# Nanobody variants against a halobacterial DUF2249 protein

The target is a DUF2249 domain-containing protein from Halobacteria, and the binder is a 126-residue nanobody. All structures are computed, and outcomes reflect scoring of the predicted interface rather than measurement. Numbering is sequential along each chain, not by an antibody scheme.

Target sequence: MHTRLATRQTSMYSIEGVFDRTDAPADRPRDHLDVRSMGPPNPLAKTLERLPELDDDVVLVQRNDRVPQFLLPKLDERGYAYESVEREDDVVTLIWRDA

Starting design: EVQLVESGGGLVQPGGSLRLSCAASGRTFGIILMAWYRQAPGKGRELVAGIARDGDTMYADSVKGRFTISRDNAKNTLYLQMNSLRPEDTAVYYCAAYQSRIRKGYLIFLSRTVYWGQGTLVTVSS

Here is the predicted structure of the unmutated complex.
């Protein structure tokens, strides 16, 4: 039985560890999109296509092999909040709507 | 931490040209992307063009072939060359800078750490 609530810092190699290091809302439903195997322009296009399909309370968890630099201004233009975290082997970008 | 000052706006006839500049100062280390946005009266702010640290560029469809974004890294200055101007290009043009941060030992990018200039007005008289 797992009865202890740990206060330990979680690893960056888990998605919980990524959320813990950001201001993204960790208690919302998540949708995952892995674009590491896609060539340009598919990472940007697939992300922008997915976002309007999600309910407003869903956090999109995007994995990329690099910082999605031109996605960020597109998200700002559309009023999304986001945080990208660069890890050793990938970049995770959390994208959501503020209430 | 980063100040952005736009210049070069003004009144121009349709078909004319203008060159906008954006000087960045302060703690400019870690800027990975700079962009031009514009806001016409009664409209939301729209992305016009962006340029990444590696030199890659992007343009809105409405300005492709007419506008050219560039930057001088030594001067920390962003430029927008605007040719073949049209009345619908009338707007306040804003410079934006996207800066990476180190947070708890990790490199992160936050929507709240985009820096904006105060804007420069471009009016294209019909």
């Amino acid at each position: 039985m797992h009865t202890r609530l740990a206060t330990r810092q979680t690893s960056m190699y888990s998605i919980e560890g990524v959320f813990d290091r950001t201001d993204a809302p960790a208690d919302r439903p998540r949708d995952h999109l892995d674009v590491r195997s896609m060539g340009p322009p598919n990472p940007l296009a697939k992300t922008l296509e997915r976002l309007p399909e999600l309910d407003d309370d869903v956090v999109l968890v995007q994995r990329n092999d690099r910082v999605p630099q031109f996605l960020l201004p597109k998200l700002d233009e559309r009023g999304y909040a986001y945080e990208s975290v660069e890890r050793e082997d990938d970049v995770v970008t959390l994208i959501w709507r503020d209430a | 931490e980063v100040q952005l000052v736009e210049s070069g706006g003004g009144l121009v006839q349709p078909g004319g040209s203008l060159r906008l500049s954006c000087a960045a100062s302060g703690r400019t280390f870690g800027i990975i992307l700079m962009a031009w946005y514009r806001q016409a009266p009664g409209k939301g702010r729209e992305l016009v063009a962006g340029i990444a640290r590696d030199g890659d560029t992007m343009y809105a469809d409405s300005v492709k072939g007419r506008f050219t974004i560039s930057r001088d890294n030594a001067k920390n200055t962003l430029y927008l060359q605007m040719n073949s101007l049209r009345p619908e290009d009338t707007a306040v043009y804003y410079c934006a800078a996207y800066q990476s941060r180190i947070r708890k030992g990790y490199l992160i990018f936050l929507s709240r750490t985009v820096y904006w200039g105060q804007g420069t007005l471009v009016t294209v008289s019909s």

The starting design covers two neighbouring surfaces. Its CDR3 runs along a target strand, with binder Leu107, Phe109 and Ser111 making backbone hydrogen bonds to target Glu86, Ser84 and Tyr82. Nearby, binder Arg103 forms salt bridges with target Asp23 and Glu83.

The other surface is helical. Binder Leu33, Asp56 and Met58 gather around target Phe70, while binder Tyr98 lies against target Leu72, Pro73 and Asp76. From the nanobody framework, Tyr37 and Leu47 also reach target Pro73.

## 1. p.Leu107Lys/p.Phe109Val

Both mutations fall in the strand-pairing stretch of CDR3, where Leu107 rests on target Glu86 and Phe109 on target Val67 and Ser84. The mutant scores above the starting design and becomes the baseline.

The backbone bonds persist, Lys107 adds a salt bridge to target Glu86, and Val109 settles against target Leu72. Charge pairing or the fit of a smaller side chain could explain the gain.

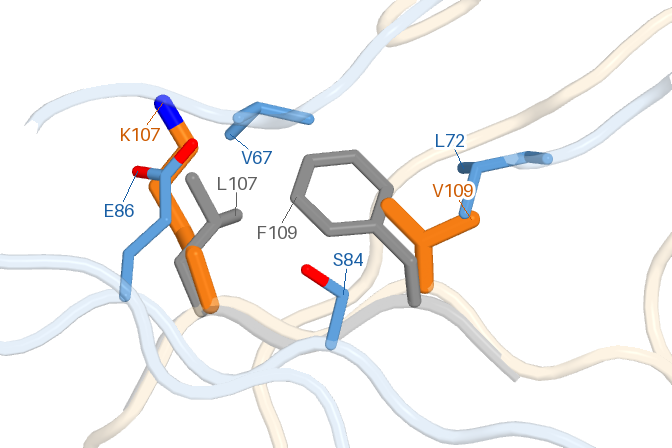
p.Leu107Lys/p.Phe109Val with target Val67, Leu72, Ser84 and Glu86, showing old side chains in gray, new ones in orange and target residues in blue. Only one of the repeated predictions is pictured each time, with dashes for its possible hydrogen bonds; the text goes by what most predictions agree on, which may be fewer bonds.

## 2. p.Ile32Trp

Ile32, in CDR1, only grazes target Val67. By the model, the mutant is more likely to bind, and it is carried forward.

Trp32 reaches target Gln69 and Leu72. Elsewhere, binder Tyr37, Arg45 and Arg112 gain contacts, while binder Ala52 leaves target Gln69. The larger ring may help by covering more of the helix, though the other shifts could contribute.

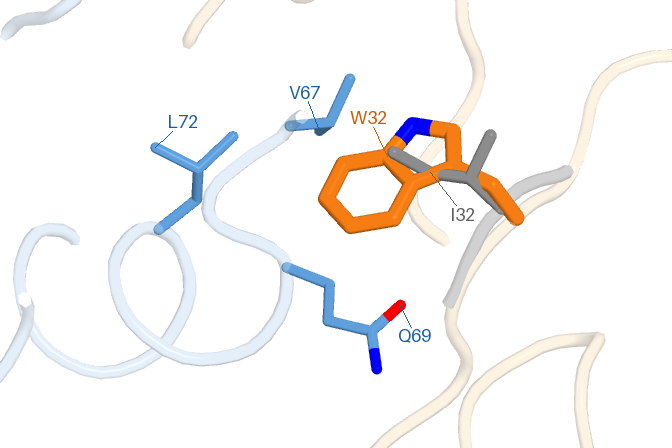
p.Ile32Trp beside target Val67, Gln69 and Leu72.

## 3. p.Leu110Ser

CDR3 residue Leu110 lies against target Glu83. The serine mutant scores above the baseline and replaces it.

Ser110 keeps that contact and adds a hydrogen bond to the glutamate, although the contacts just gained by binder Arg45 and Arg112 disappear. A small hydroxyl group probably suits this acidic neighbour better than a hydrocarbon does.

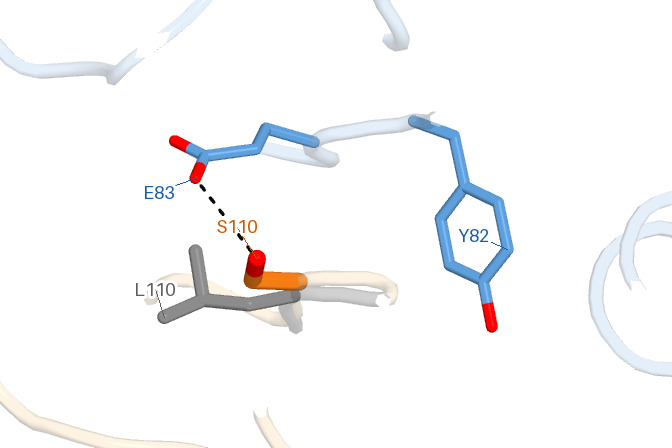
p.Leu110Ser with target Tyr82 and Glu83.

## 4. p.Val109Ile/p.Ser111Asn

In CDR3, Val109 touches target Leu72, while Ser111 sits against target Ala81 and Tyr82 and pairs with the latter's backbone. This mutant scores far below the baseline and is set aside.

Ile109 adds contact with target Val67. Asn111 hydrogen-bonds to target Asp76 and the backbone of Tyr80 and Tyr82, but its backbone-to-backbone bond is gone, as is the bond from binder Ser110 to target Glu83. Disturbed strand pairing may outweigh the new contacts, though neither mutation is tested alone.

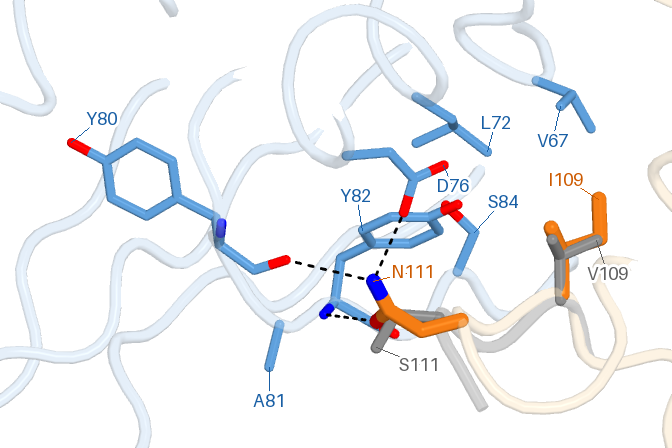
p.Val109Ile/p.Ser111Asn among target Val67, Leu72, Asp76, Tyr80, Ala81, Tyr82 and Ser84.

## 5. p.Trp32Ile/p.Thr113Asp

CDR1 Trp32, which covers target Gln69 and Leu72, reverts to isoleucine, and CDR3 Thr113 has no stable target contact. The model rates the pair more likely to bind, making it the new baseline.

Ile32 again just brushes target Val67, and Asp113 finds no steady partner. Binder Ala52 regains target Gln69, while binder Lys107 loses its salt bridge. These contacts do not explain the gain. Since tryptophan helps in mutant 2, an indirect effect of Asp113 is plausible but unproven.

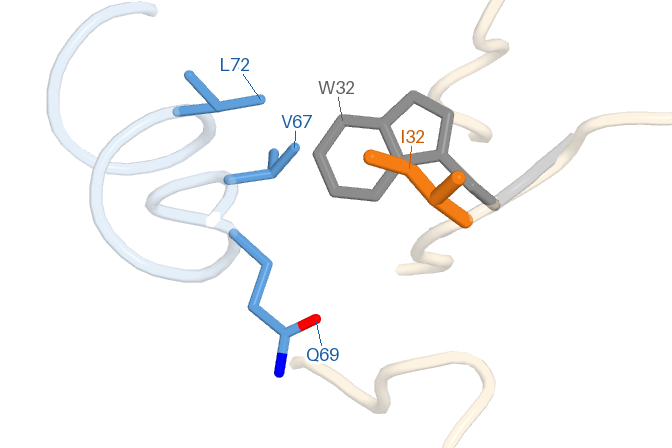
p.Trp32Ile near target Val67, Gln69 and Leu72.

## 6. p.Asp54Gln

Asp54, in CDR2, makes only glancing contact with target Gln69. The mutant scores about level with the baseline, which stays.

Gln54 has no lasting target contact, so this position is probably too peripheral for the lost charge to matter.

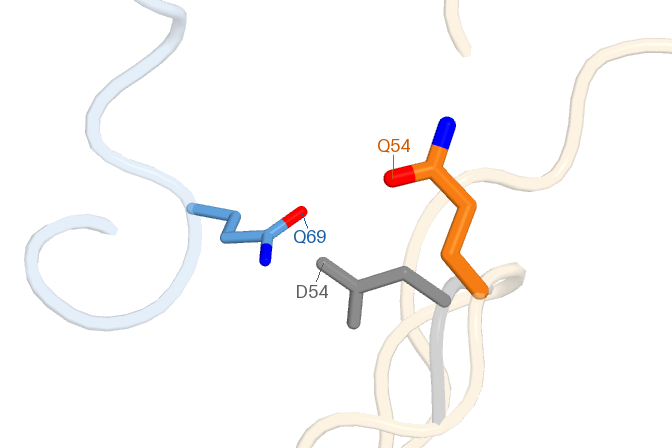
p.Asp54Gln with target Gln69.

## 7. p.Leu33Trp/p.Val109Leu

CDR1 Leu33 rests on target Phe70 and Pro73, and CDR3 Val109 on target Leu72. The mutant is far less likely to bind, by the model, and is dropped.

Trp33 keeps both partners and adds target Gln69, while Leu109 retains the valine's packing and backbone bond. No lost contact accounts for the fall. Both side chains grow, so crowding at either site is possible.

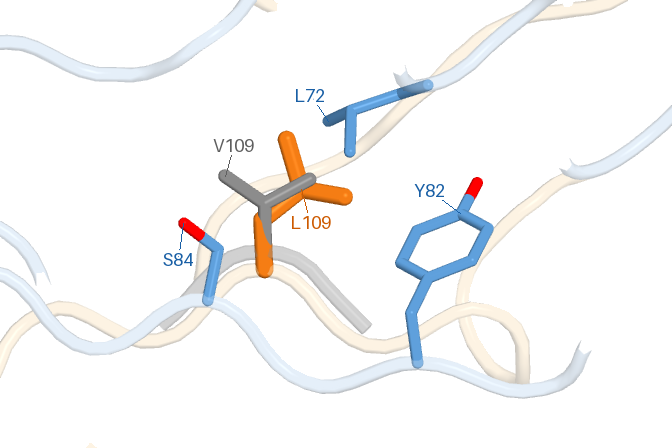
p.Val109Leu beside target Leu72, Tyr82 and Ser84.

## 8. p.Ile51Val/p.Lys104Ser

CDR2 Ile51 skims target Phe70. CDR3 Lys104 lies along target Arg21 and hydrogen-bonds to the backbone of target Asp20. The score hardly moves, and the baseline stands.

Val51 remains marginal, and Ser104 keeps the packing without the hydrogen bond, which suggests that bond contributes little.

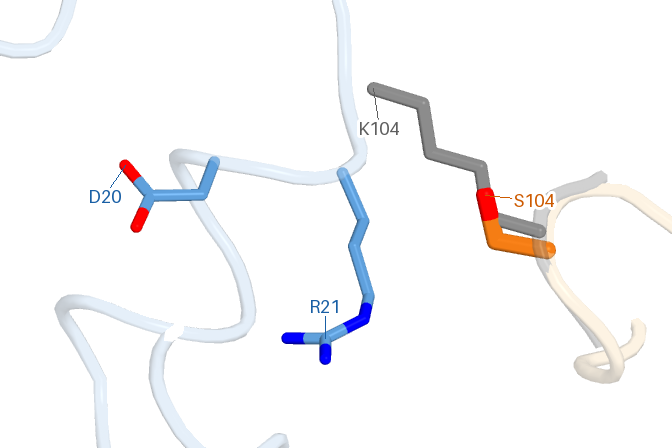
p.Lys104Ser with target Asp20 and Arg21.

## 9. p.Gly50Asp

Gly50, in CDR2, scarcely reaches target Phe70. The model finds the mutant about as likely to bind as the baseline, and it is not kept.

Asp50 now meets that ring, and binder Ala52 shifts to it from target Gln69, while binder Leu47 loses target Lys74. The gains and losses may cancel.

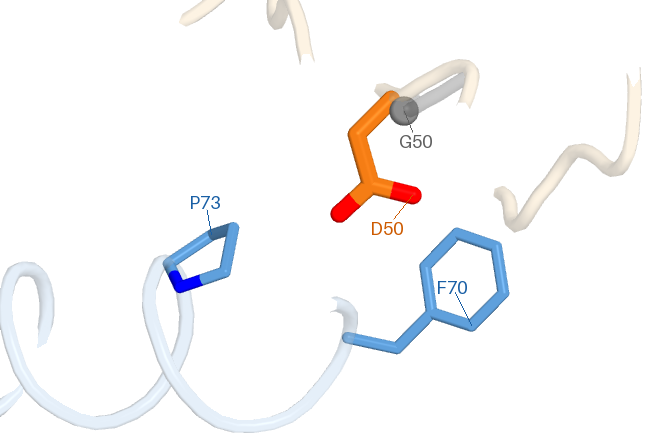
p.Gly50Asp next to target Phe70 and Pro73.

## 10. p.Tyr106Val/p.Lys107Ile

In CDR3, Tyr106 contacts target Met12 and Arg21, and Lys107 lies against target Glu86, paired with its backbone. The result is comparable to the baseline, so neither mutation is retained.

Val106 holds the same partners and adds target Val85, while Ile107 preserves the packing and backbone bond. The main chain seems to matter more here than side-chain identity.

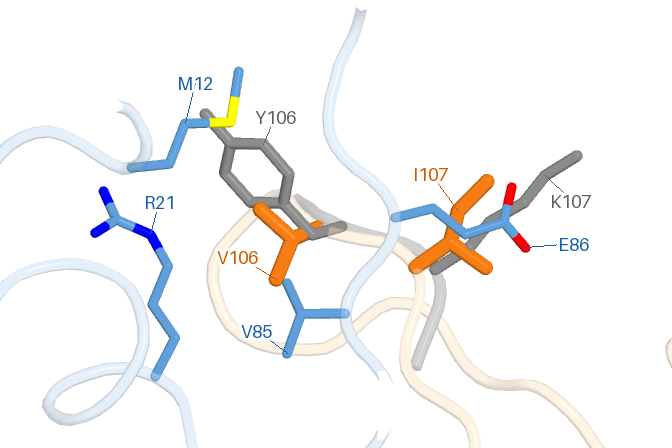
p.Tyr106Val/p.Lys107Ile with target Met12, Arg21, Val85 and Glu86.

## 11. p.Lys104Asp

This mutation reverses the charge of CDR3 Lys104, which touches target Arg21 and the Asp20 backbone. It scores on a par with the baseline and is left behind.

Asp104 trades the hydrogen bond to target Asp20 for a salt bridge with Arg21. Meanwhile, target Glu83 loses its salt bridge to binder Arg103 and its packing with binder Ile108 and Ser110, perhaps offsetting the new pair.

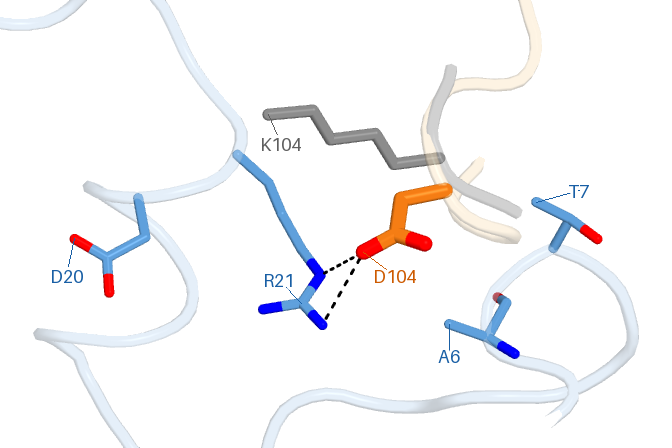
p.Lys104Asp near target Ala6, Thr7, Asp20 and Arg21.

## 12. p.Tyr98Lys

CDR3 Tyr98 spans target Leu72, Pro73 and Asp76, hydrogen-bonding to the last. Predicted binding is essentially unchanged, and the baseline holds.

Lys98 keeps target Leu72, forms a salt bridge with Asp76 and hydrogen-bonds to Tyr82. These polar contacts may compensate for packing lost at target Pro73 and, further along CDR3, at target Glu83.

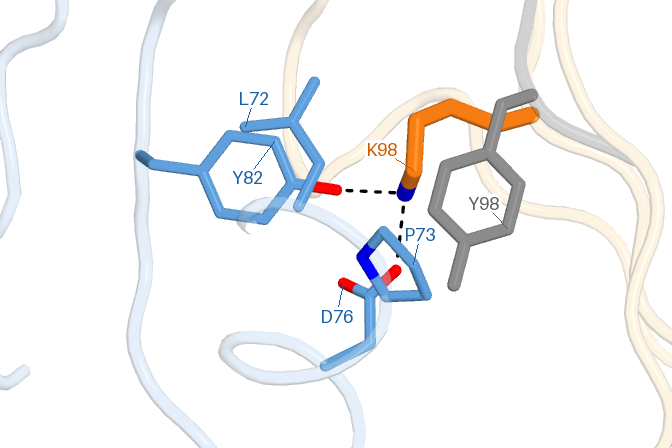
p.Tyr98Lys among target Leu72, Pro73, Asp76 and Tyr82.

## 13. p.Lys104Asp/p.Lys107Ile

Two CDR3 lysines change together: Lys104, by target Asp20 and Arg21, and Lys107, by target Glu86. The mutant roughly matches the baseline and does not replace it.

Asp104 again pairs with target Arg21, and Ile107 keeps its backbone bond. Binder Arg103 loses its salt bridges to target Asp23 and Glu83, so the charge pairing appears rearranged without net benefit.

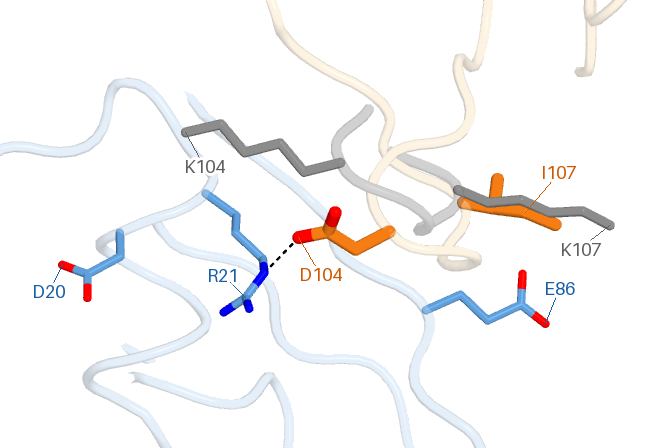
p.Lys104Asp/p.Lys107Ile with target Asp20, Arg21 and Glu86.

## 14. p.Ala52Val

Ala52, in CDR2, sits against target Gln69. By the model, valine leaves the likelihood of binding much the same, so alanine stays.

Val52 reaches target Phe70 as well as Gln69. There seems to be room for a slightly larger hydrophobic group, but little reward for it.

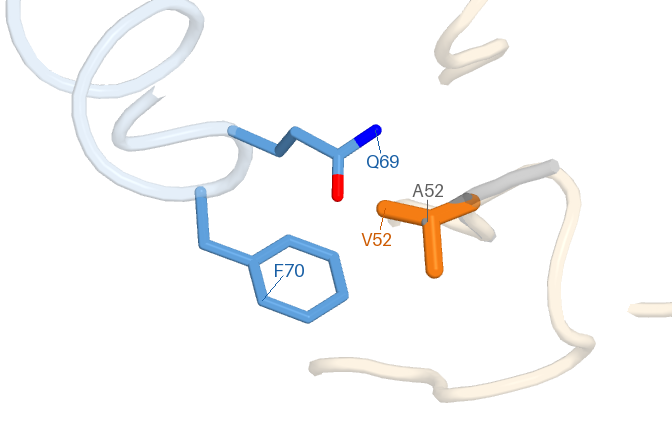
p.Ala52Val beside target Gln69 and Phe70.

## 15. p.Tyr98Lys/p.Arg112Lys

Within CDR3, Tyr98 contacts target Leu72, Pro73 and Asp76, and Arg112 forms a salt bridge with target Asp23. The pair scores close to the baseline and is not adopted.

Lys98 repeats its contacts from mutant 12, and Lys112 maintains the salt bridge. Each acidic target residue still has a suitable partner, which may explain the tolerance.

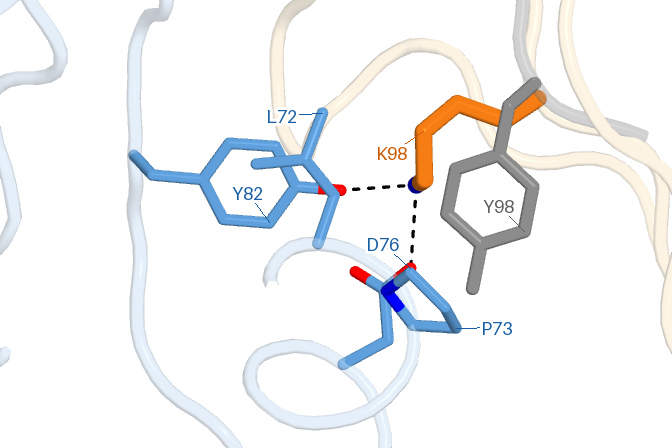
p.Tyr98Lys with target Leu72, Pro73, Asp76 and Tyr82.

## 16. p.Leu33Trp/p.Ile51Leu

CDR1 Leu33 lies on target Phe70 and Pro73, while CDR2 Ile51 is at the fringe of Phe70. The score falls far below the baseline, and the mutant is discarded.

Trp33 again adds target Gln69, which loses binder Ala52 and gains a hydrogen bond from binder Asp56. Leu51 has no steady contact. Because mutant 7 shares both the tryptophan and the large drop, excess bulk at position 33 is the likeliest cause, although neither mutant isolates it.

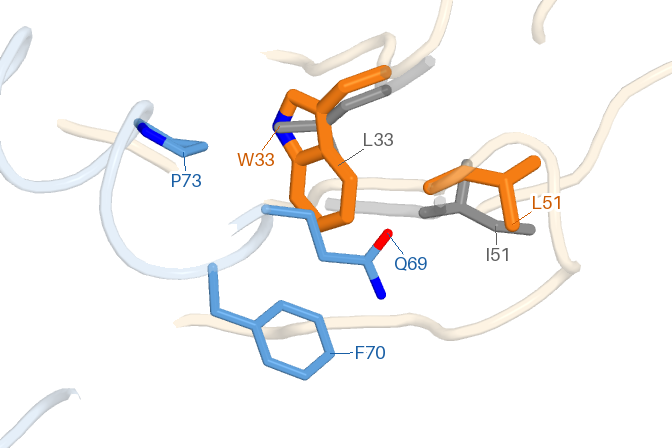
p.Leu33Trp/p.Ile51Leu near target Gln69, Phe70 and Pro73.

## 17. p.Arg112Lys

CDR3 Arg112, the salt-bridge partner of target Asp23, now changes alone. The mutant scores about the same, leaving the baseline in place.

Lys112 makes the same bridge, suggesting that either positive side chain serves.

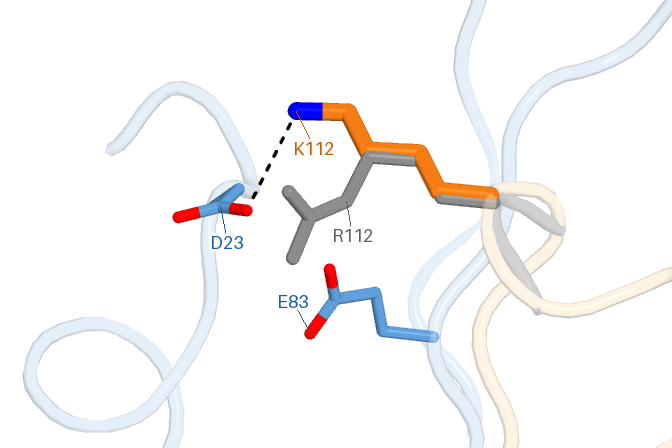
p.Arg112Lys with target Asp23 and Glu83.

## 18. p.Met58Ile/p.Val114Leu

CDR2 Met58 leans on target Phe70, and CDR3 Val114 lightly brushes target Asp76 and Tyr82. The model sees no clear difference, and the baseline remains.

Ile58 keeps target Phe70, and Leu114 comes against target Asp76. Both swaps preserve hydrophobic character, probably why they matter little.

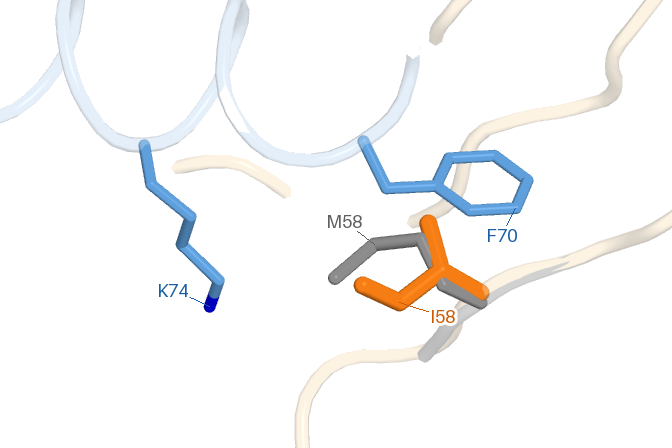
p.Met58Ile beside target Phe70 and Lys74.

## 19. p.Met58Trp/p.Ile108Thr

CDR2 Met58 contacts target Phe70, and CDR3 Ile108 lies across target Glu83 and Val85. The mutant scores near the baseline and is not carried forward.

Trp58 extends its reach to target Lys74, whereas Thr108 only skims the strand and binder Ser110 loses its hydrogen bond to target Glu83. The effects may offset each other, or each may be small.

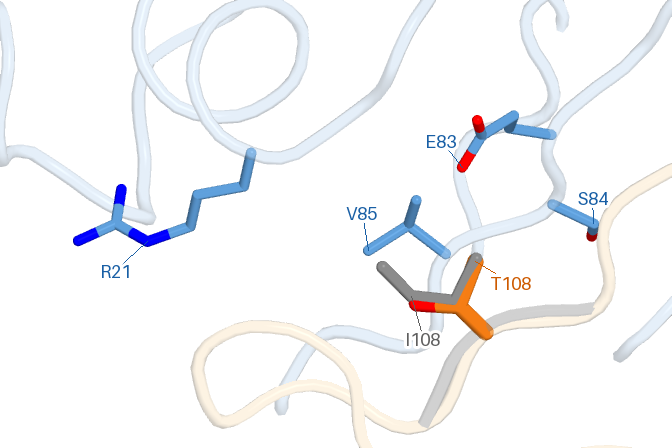
p.Ile108Thr with target Arg21, Glu83, Ser84 and Val85.

## The best design and what the predictions favor

The best design is mutant 5, which differs from the start by p.Leu107Lys/p.Phe109Val/p.Leu110Ser/p.Thr113Asp. It scores far above the starting design, and its interface is predicted with confidence.

Final sequence: EVQLVESGGGLVQPGGSLRLSCAASGRTFGIILMAWYRQAPGKGRELVAGIARDGDTMYADSVKGRFTISRDNAKNTLYLQMNSLRPEDTAVYYCAAYQSRIRKGYKIVSSRDVYWGQGTLVTVSS

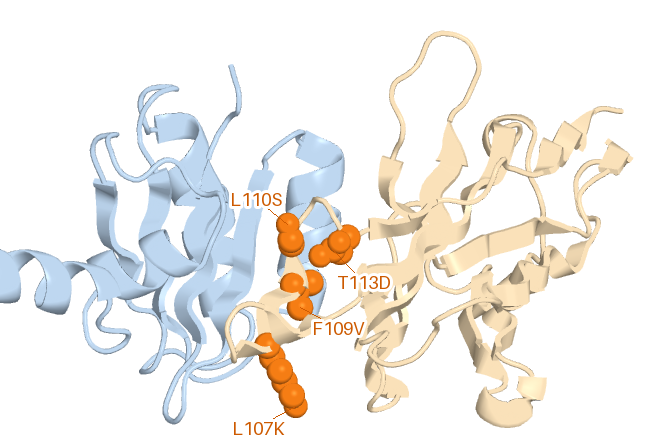
The whole final complex, with the target in pale blue, the binder in pale orange and side chains that differ from the start as orange spheres.

Along the target strand, the predictions favor intact backbone pairing from binder positions 107, 109 and 111 to target Glu86, Ser84 and Tyr82. The preferred combination has a compact valine at 109 against target Leu72, a serine at 110 bonding to target Glu83, and another serine at 111. Position 107 accepts lysine or isoleucine. Binder Asp113 belongs to this combination without an evident contact role.

On the helix, the predictions favor leucine at binder position 33 against target Phe70 and Pro73, supported by framework Tyr37 and Leu47. Binder position 58 accepts several hydrophobic side chains, and tyrosine or lysine at 98 can partner target Asp76. Arginine or lysine at 112 suits target Asp23.

The changes to avoid, by the model, are tryptophan at binder position 33 and larger side chains at 109 and 111, with the caveat that each is seen only in double mutants. Extra contacts at binder positions 50, 52 and 104 bring no clear predicted gain, so preserving the strand pairing and the fit against the helix comes first.